A lone tryptophan, set in a loop among aspartates and next to a leucine, marks this site on the DUF3221 domain-containing protein from Paenibacillaceae. The binder is an antibody Fv. All structures and outcomes here are computational predictions, with no experimental check.

Target: MYRFLVILILVILLSSCNKTNGEEFTISGKVTAIDAKNHYVYVDNQGPIKYKDYNELEIGQRVTFVLYSKSKDDLWDPKLIKIKSFKSP

Starting design: VH: EVQLVESGGGLVQPGGSLRLSCEASEITLSDYGMNWVRQAPGKGLEWVSIILKSGKTYYADSVKGRFTISRDNSKNTMYLQMNSLRAEDTAVYYCARLNRFNVIDFWGQGTLVTVSS VL: QSVLTQPPSVSAAPGQKVTISCSGSSSNDDDPLVSWYQQLPGTAPKLLIYDNSFRASGIPDRFSGSKSGTSATLGITGLQTGDEADYYCGTMLPSEKRYVFGGGTKLTVL

A model of the two together, with the target as the first chain:
């Protein structure tokens, strides 16, 4: 089927979006907090990660997020960090 | 567990130099902003310097021109080169990780620098 | 240059509650997120609270944080003698290209 082709196209499109001084990075670990009001998830005390399916997660669940930062110096403004993908083992 | 281990502290004369090291385990240092924070005896915490993931560096005004932060990625080690040391630089020096969300979430045990005649 | 102001000391009896304030000065940074650190005697600081109100892993729920405007507060209930420590607030200030700590608050449990 076209699953690998679709995944490859999505990766290529995401990489093209990242040409503008962006960077992808991965956060893997345990969900340590969920803010249901704002749809935020925190992984090993790292967040906020806005995730539409926050309500399918539980504290202590192991997860992997692939995130995107608009700037390589993004440590100065965490609001520039956006979710790219999610995986649960 | 993430561990940060400082070394290189000691007794040094005013005007002298010293190089501190911070070796990390369980993380790749170059993926994070890494900080030096110092604490003079009986005093509070004072931020000293940061090296960002990009390699850009920033310093507190009290140390600009005298201190240089650097890292060696092949050794997973951060350094603080301290020159023209003064009595007021006497402190315990901590290395500290800034996570990708601007939180200092891990600290080393500290290394003591004493600047005295 | 922005400053975080804390009371120099607070005290309360075992089992009681205490709050520690952290007040910011004016800053070009929009709504900075505050962290709290515990430093037990003779030890390195440890993260207690991040993002104003979230406990770090392993921190008991008798520690709490909140923020209103430029003022952040650390709350500690059910005080124990082992809570005797120095407490620091801290934040990243991107517009100033630095991290800043409050002056610290010594908690005495008596």
């Amino acid at each position: 089927m076209y699953r690998f082709l679709v995944i490859l196209i999505l990766v290529i499109l995401l990489s093209s979006c990242n040409k503008t001084n962006g960077e992808e990075f991965t956060i893997s670990g345990k969900v340590t907090a969920i803010d249901a009001k704002n749809h935020y998830v925190y992984v090993d005390n790292q967040g906020p990660i806005k995730y539409k399916d926050y309500n399918e997660l539980e504290i202590g669940q192991r997860v992997t997020f692939v995130l995107y930062s608009k700037s390589k110096d993004d440590l100065w403004d965490p609001k520039l960090i956006k979710i790219k993908s999610f995986k649960s083992p | 567990e993430v561990q940060l281990v400082e070394s290189g502290g000691g007794l040094v004369q005013p005007g002298g130099s010293l190089r501190l090291s911070c070796e990390a385990s369980e993380i790749t240092l170059s993926d994070y902003g890494m900080n030096w924070v110092r604490q003079a005896p009986g005093k509070g915490l004072e931020w000293v310097s940061i090296i960002l993931k990009s390699g850009k560096t920033y310093y507190a005004d009290s140390v600009k021109g005298r201190f240089t932060i650097s890292r060696d990625n092949s050794k997973n080690t951060m350094y603080l080169q301290m020159n023209s040391l003064r009595a007021e630089d006497t402190a315990v020096y901590y290395c500290a990780r800034l996570n990708r969300f601007n939180v200092i979430d891990f600290w080393g045990q500290g290394t003591l620098v004493t600047v005295s005649s | 240059q922005s400053v975080l102001t804390q009371p120099p000391s607070v005290s309360a009896a075992p089992g009681q509650k205490v709050t520690i304030s952290c007040s910011g000065s004016s800053s070009n940074d929009d709504d900075p997120l505050v962290s709290w650190y515990q430093q037990l005697p003779g030890t390195a600081p440890k993260l207690l609270i991040y993002d104003n109100s979230f406990r770090a892993s392993g921190i008991p729920d008798r520690f709490s944080g909140s923020k209103s405007g430029t003022s952040a507060t650390l709350g500690i209930t059910g005080l124990q003698t082992g809570d005797e420590a120095d407490y620091y607030c801290g934040t990243m200030l991107p517009s100033e290209k630095r991290y800043v700590f409050g002056g610290g608050t010594k908690l005495t449990v008596l």

Binder residues are labelled HC (heavy chain) or LC (light chain) and numbered sequentially along each chain; unlabelled residues belong to the target. In the starting design, HC N102 hydrogen-bonds to the backbone of L75 and of the tryptophan, W76. HC F101 lies against Q46, G47, P48 and I81, HC K53 and HC R100 form salt bridges with E23, and the light chain covers Y42 and N45. Each mutant is made from and compared with the reference, meaning the best design so far.

LC R98Y leaves predicted affinity about the same, and the starting design remains the reference. Neither arginine nor tyrosine keeps steady contact with the target from this CDR-L3 position, which probably explains the tolerance.

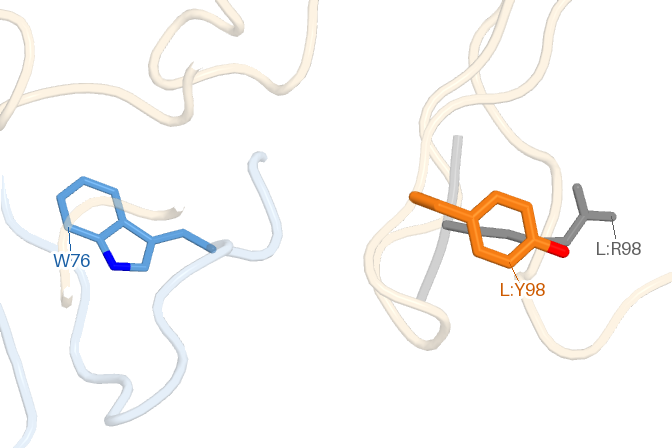
LC R98Y near target W76, with the old side chain in gray, the new one in orange and the target in blue. Throughout, dashed lines are the polar contacts of just the one model drawn; the discussion ignores those that don't recur across predictions.

HC L52D/LC D51M is predicted to weaken binding severely. In the reference, HC L52 in CDR-H2 rests against D73, and LC D51 in CDR-L2 hydrogen-bonds to Y42. The mutant cannot be placed reliably on the target. Repulsion between the new aspartate and D73 is a plausible cause, as is losing the bond to Y42, but the swaps are not separated.

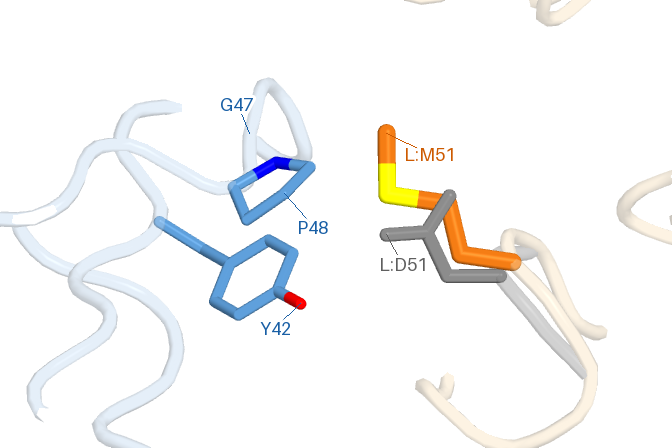
LC D51M overlaid on the reference pose, with target Y42, G47 and P48.

With HC Y32M/LC P94D, predicted affinity decreases. HC position 32, in CDR-H1, has no lasting contact before or after. In CDR-L3, the proline grazes W76 and the aspartate grazes L75. Such faint contacts do not settle the cause, though an extra negative charge may be unwelcome near this acidic loop.

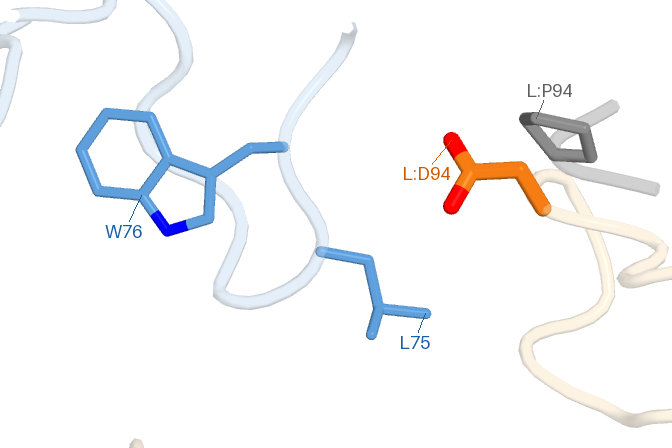
LC P94D beside target L75 and W76.

HC N99L is predicted to diminish binding sharply. The CDR-H3 asparagine sits against Q46, whereas leucine yields no dependable bound arrangement. The two are similar in size, so the polar amide may matter, either to suit Q46 or to shape the binder's loop.

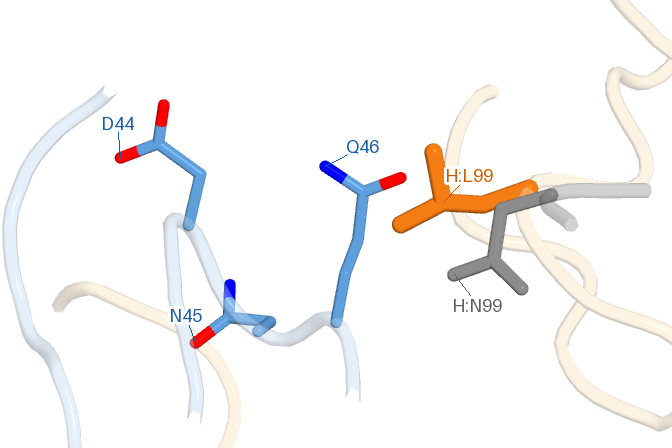
HC N99L superposed on the reference pose, with target D44, N45 and Q46.

The HC S54F mutant is predicted to bind more tightly and becomes the reference. This CDR-H2 position gives up a hydrogen bond to D73, while the new ring lies against E23 and D74 and its backbone bonds to D74. HC L52 also reaches D74, and HC Y32 meets F25. The broader packing appears to outweigh the serine's lost bond.

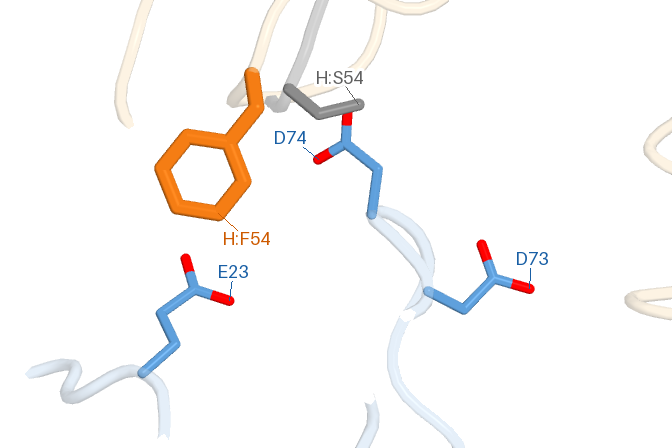
HC S54F among target E23, D73 and D74.

HC Y32W makes little difference to predicted binding and is not kept. Tryptophan leans on F25 as tyrosine does, suggesting that the larger ring adds nothing useful there.

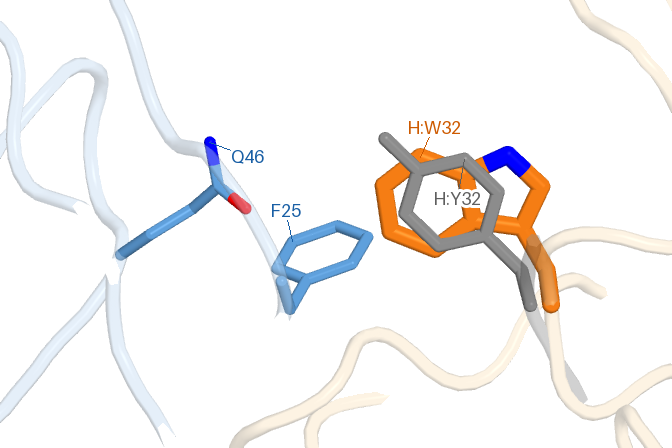
HC Y32W with target F25 and Q46.

Predicted affinity also holds level with HC L29I, so the reference stands. This CDR-H1 swap exchanges similar aliphatic side chains, neither of which engages the target consistently.

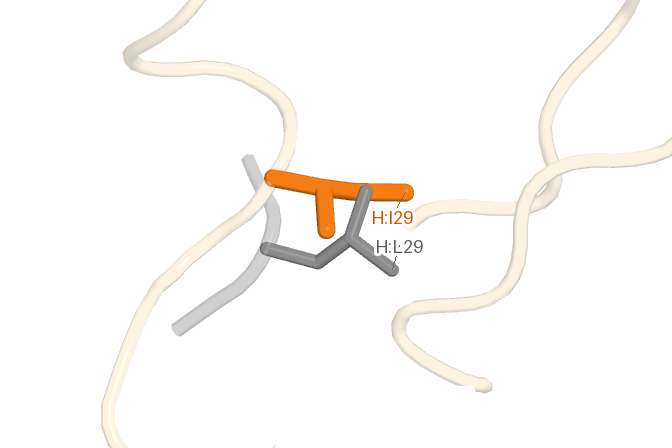
HC L29I, with no target residue near enough to draw.

HC F101D/LC D30E is predicted to bind far more weakly, and its placement is uncertain. In the reference, HC F101 in CDR-H3 occupies a largely nonpolar pocket formed by I27, Q46, G47, P48, I49, L67 and I81, while LC D30 in CDR-L1 only brushes K79. Burying a carboxylate in place of the ring is the likelier problem, although this pair cannot establish that.

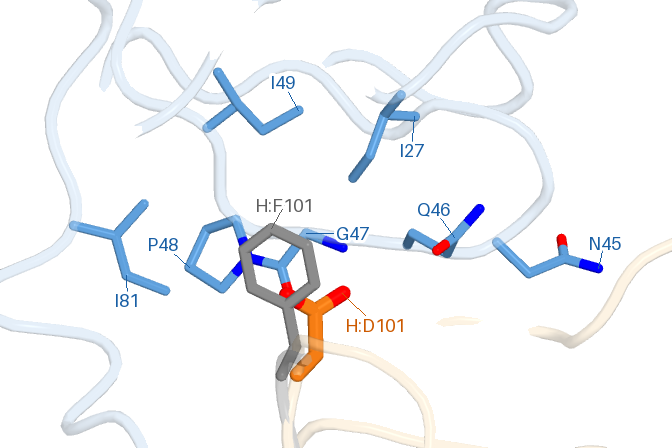
HC F101D overlaid on the reference pose, with target I27, Q46, G47, P48, I49 and I81.

HC F101L alone also greatly decreases predicted affinity. The phenylalanine's pocket contacts give way to a complex with no trustworthy geometry. Since leucine is still hydrophobic, the pocket seems to need the ring's size or flat shape as well.

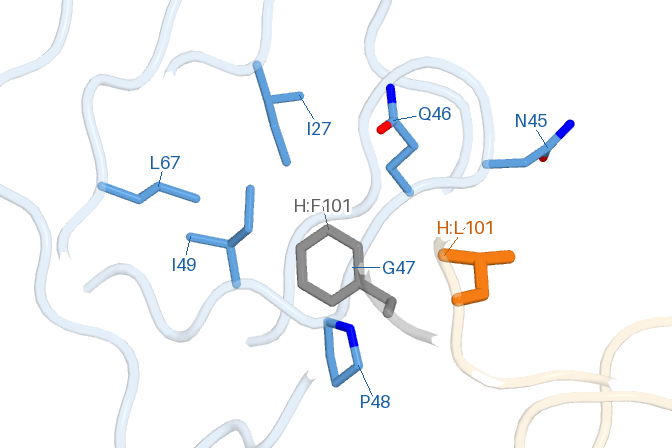
HC F101L amid target I27, Q46, G47, P48, I49 and L67.

HC L98Y is predicted to weaken binding drastically. The CDR-H3 leucine only skims L75, and the mutant has no well-defined pose, so direct contacts do not explain the loss. A bulky tyrosine might distort the loop that presents HC F101.

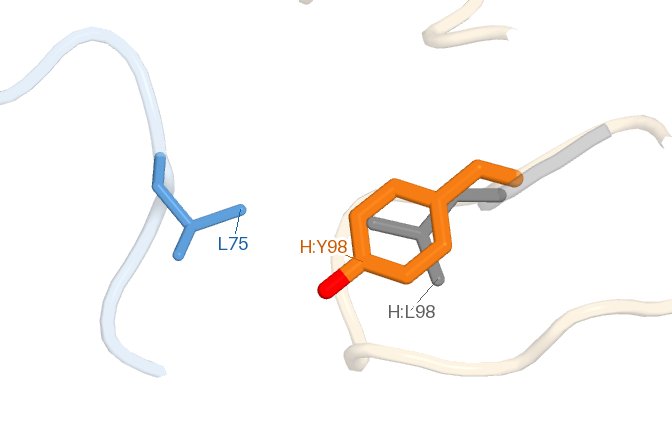
HC L98Y superposed on the reference pose, next to target L75.

HC R100L/LC P94I is predicted to boost binding, and both swaps enter the reference. HC L100 forfeits the arginine's salt bridge to E23 but stays against F25 and W76. LC I94 keeps the proline's contact with L75 and extends to D77, while LC K97 also settles against L75. Fuller coverage of the tryptophan's loop may explain the gain, but this mutant alone cannot assign it to either swap.

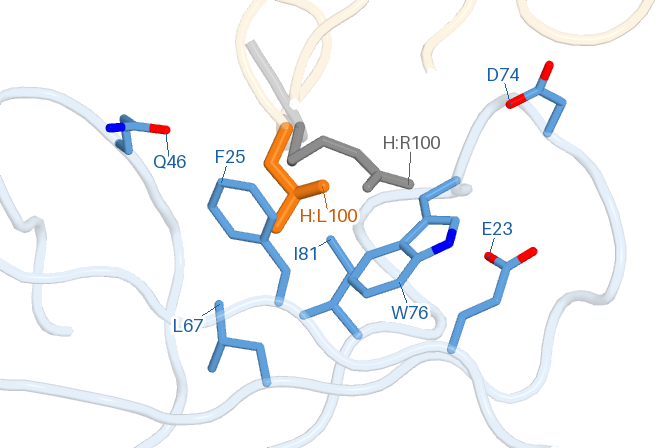
HC R100L with surrounding target residues, including E23, F25 and W76.

Predicted affinity decreases steeply with HC L52E/LC S57N. The glutamate still lies against D74 and L75, putting an acid beside an acid. In CDR-L2, the serine's hydrogen bonds to N45 dwindle to a glancing contact from asparagine. HC D31 and HC Y32 also leave F25. Either swap could be responsible, though repulsion would fit both mutants that make HC position 52 acidic.

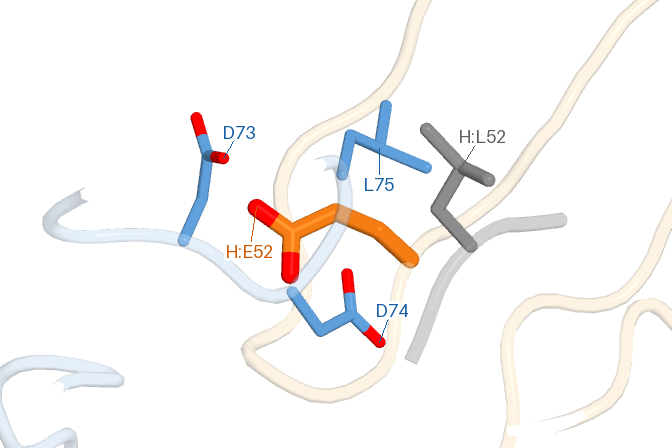
HC L52E facing target D73, D74 and L75.

LC Y50I is predicted to strengthen binding and is carried forward. This framework position touches Y42 and N45 with either side chain, so the gain may arise around it. HC L100 and LC D31 make new backbone hydrogen bonds to Q46 and K79 respectively, and LC D51 reaches P48, although some contacts disappear, including a bond from LC S57 to N45. The smaller residue perhaps lets the surfaces settle together differently.

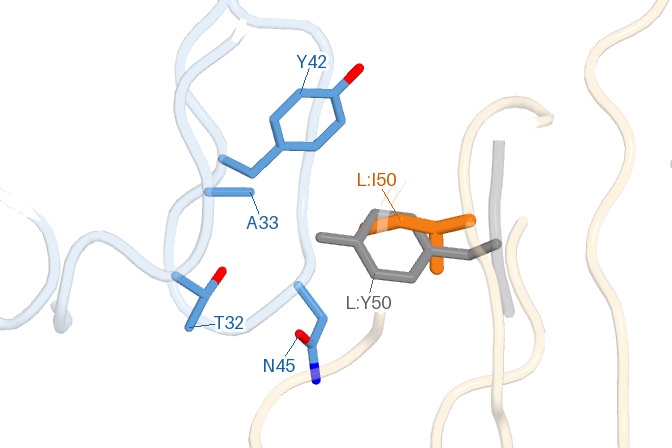
LC Y50I with target T32, A33, Y42 and N45.

On this reference, HC F101L is again predicted to bind much more weakly. This time the leucine has a modelled position: it retains Q46, G47, P78 and I81 and picks up F25 and I27, but loses P48, I49 and L67. HC D31 and HC Y32 come away from F25. Leucine apparently cannot span the pocket as the ring does.

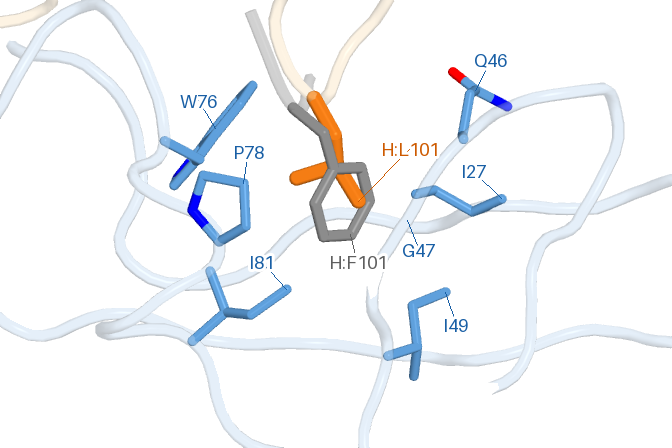
HC F101L among target I27, Q46, G47, I49, W76, P78 and I81.

HC K53H/HC L100R leaves predicted binding essentially unchanged and is not adopted. The CDR-H2 histidine keeps a backbone hydrogen bond to D74 and trades the lysine's other bond there for one to E23. Arginine restores the E23 salt bridge and still touches F25 and W76, but the backbone bond to Q46 goes. These polar exchanges seem to balance.

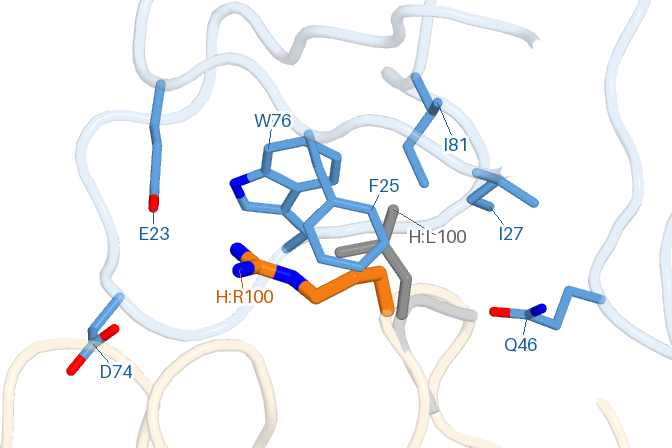
HC L100R in the double mutant, with target residues including E23, F25, Q46 and W76.

HC L100R by itself is likewise neutral for predicted affinity, and the reference keeps leucine. Arginine again exchanges the Q46 bond for the E23 salt bridge while staying against F25 and W76. Because this reversal costs so little, LC P94I probably supplies the earlier paired gain, though the background now also includes LC Y50I.

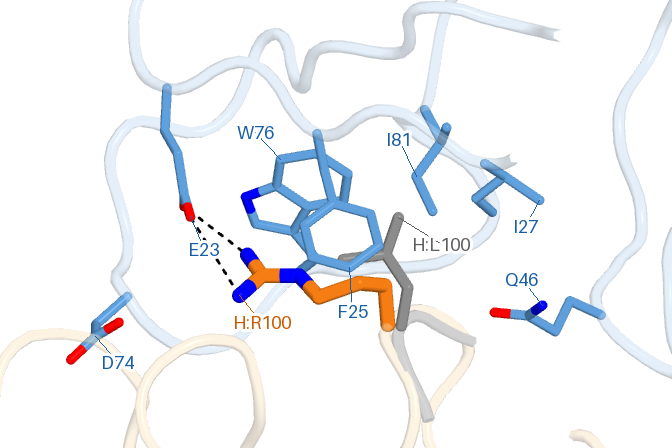
HC L100R alone, with target residues including E23, F25, Q46 and W76.

The best design overall carries HC S54F/HC R100L/LC Y50I/LC P94I. It is predicted to bind far more tightly than the start, and its interface is modelled with confidence.

Final design: VH: EVQLVESGGGLVQPGGSLRLSCEASEITLSDYGMNWVRQAPGKGLEWVSIILKFGKTYYADSVKGRFTISRDNSKNTMYLQMNSLRAEDTAVYYCARLNLFNVIDFWGQGTLVTVSS VL: QSVLTQPPSVSAAPGQKVTISCSGSSSNDDDPLVSWYQQLPGTAPKLLIIDNSFRASGIPDRFSGSKSGTSATLGITGLQTGDEADYYCGTMLISEKRYVFGGGTKLTVL

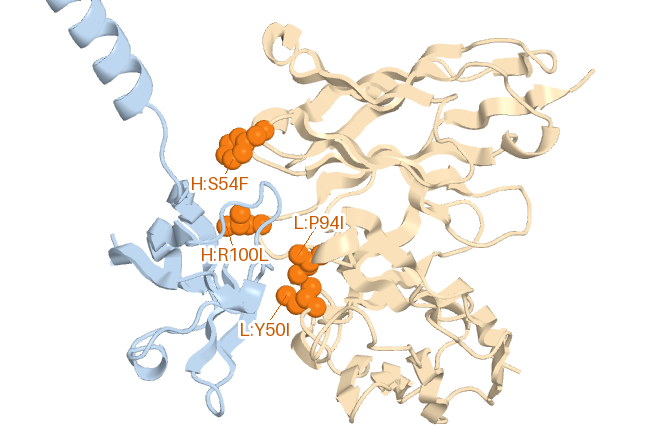
The whole final complex, with the target in pale blue, the binder in pale orange and side chains that differ from the start as orange spheres.

Against this target, the predictions favor an interface built around phenylalanine at HC 101, filling the pocket lined by P48, I49, L67 and I81, with HC L98 and HC N99 preserved in the same loop. HC 100 can be leucine or arginine, as both reach F25 and W76, and a salt bridge to E23 appears optional. Despite its aspartates, the W76 loop is best served in these models by nonpolar partners: phenylalanine at HC 54, and probably leucine at HC 52 and isoleucine at LC 94. Over Y42 and N45, isoleucine is preferred to tyrosine at LC 50, flanked by hydrogen bonds from LC D51 and LC S57 whose individual worth is untested.

The predictions argue against a smaller side chain at HC 101, tyrosine at HC 98 and leucine at HC 99. On the less direct evidence of paired swaps, they also disfavor acids at HC 52 or LC 94, facing the target's acidic loop.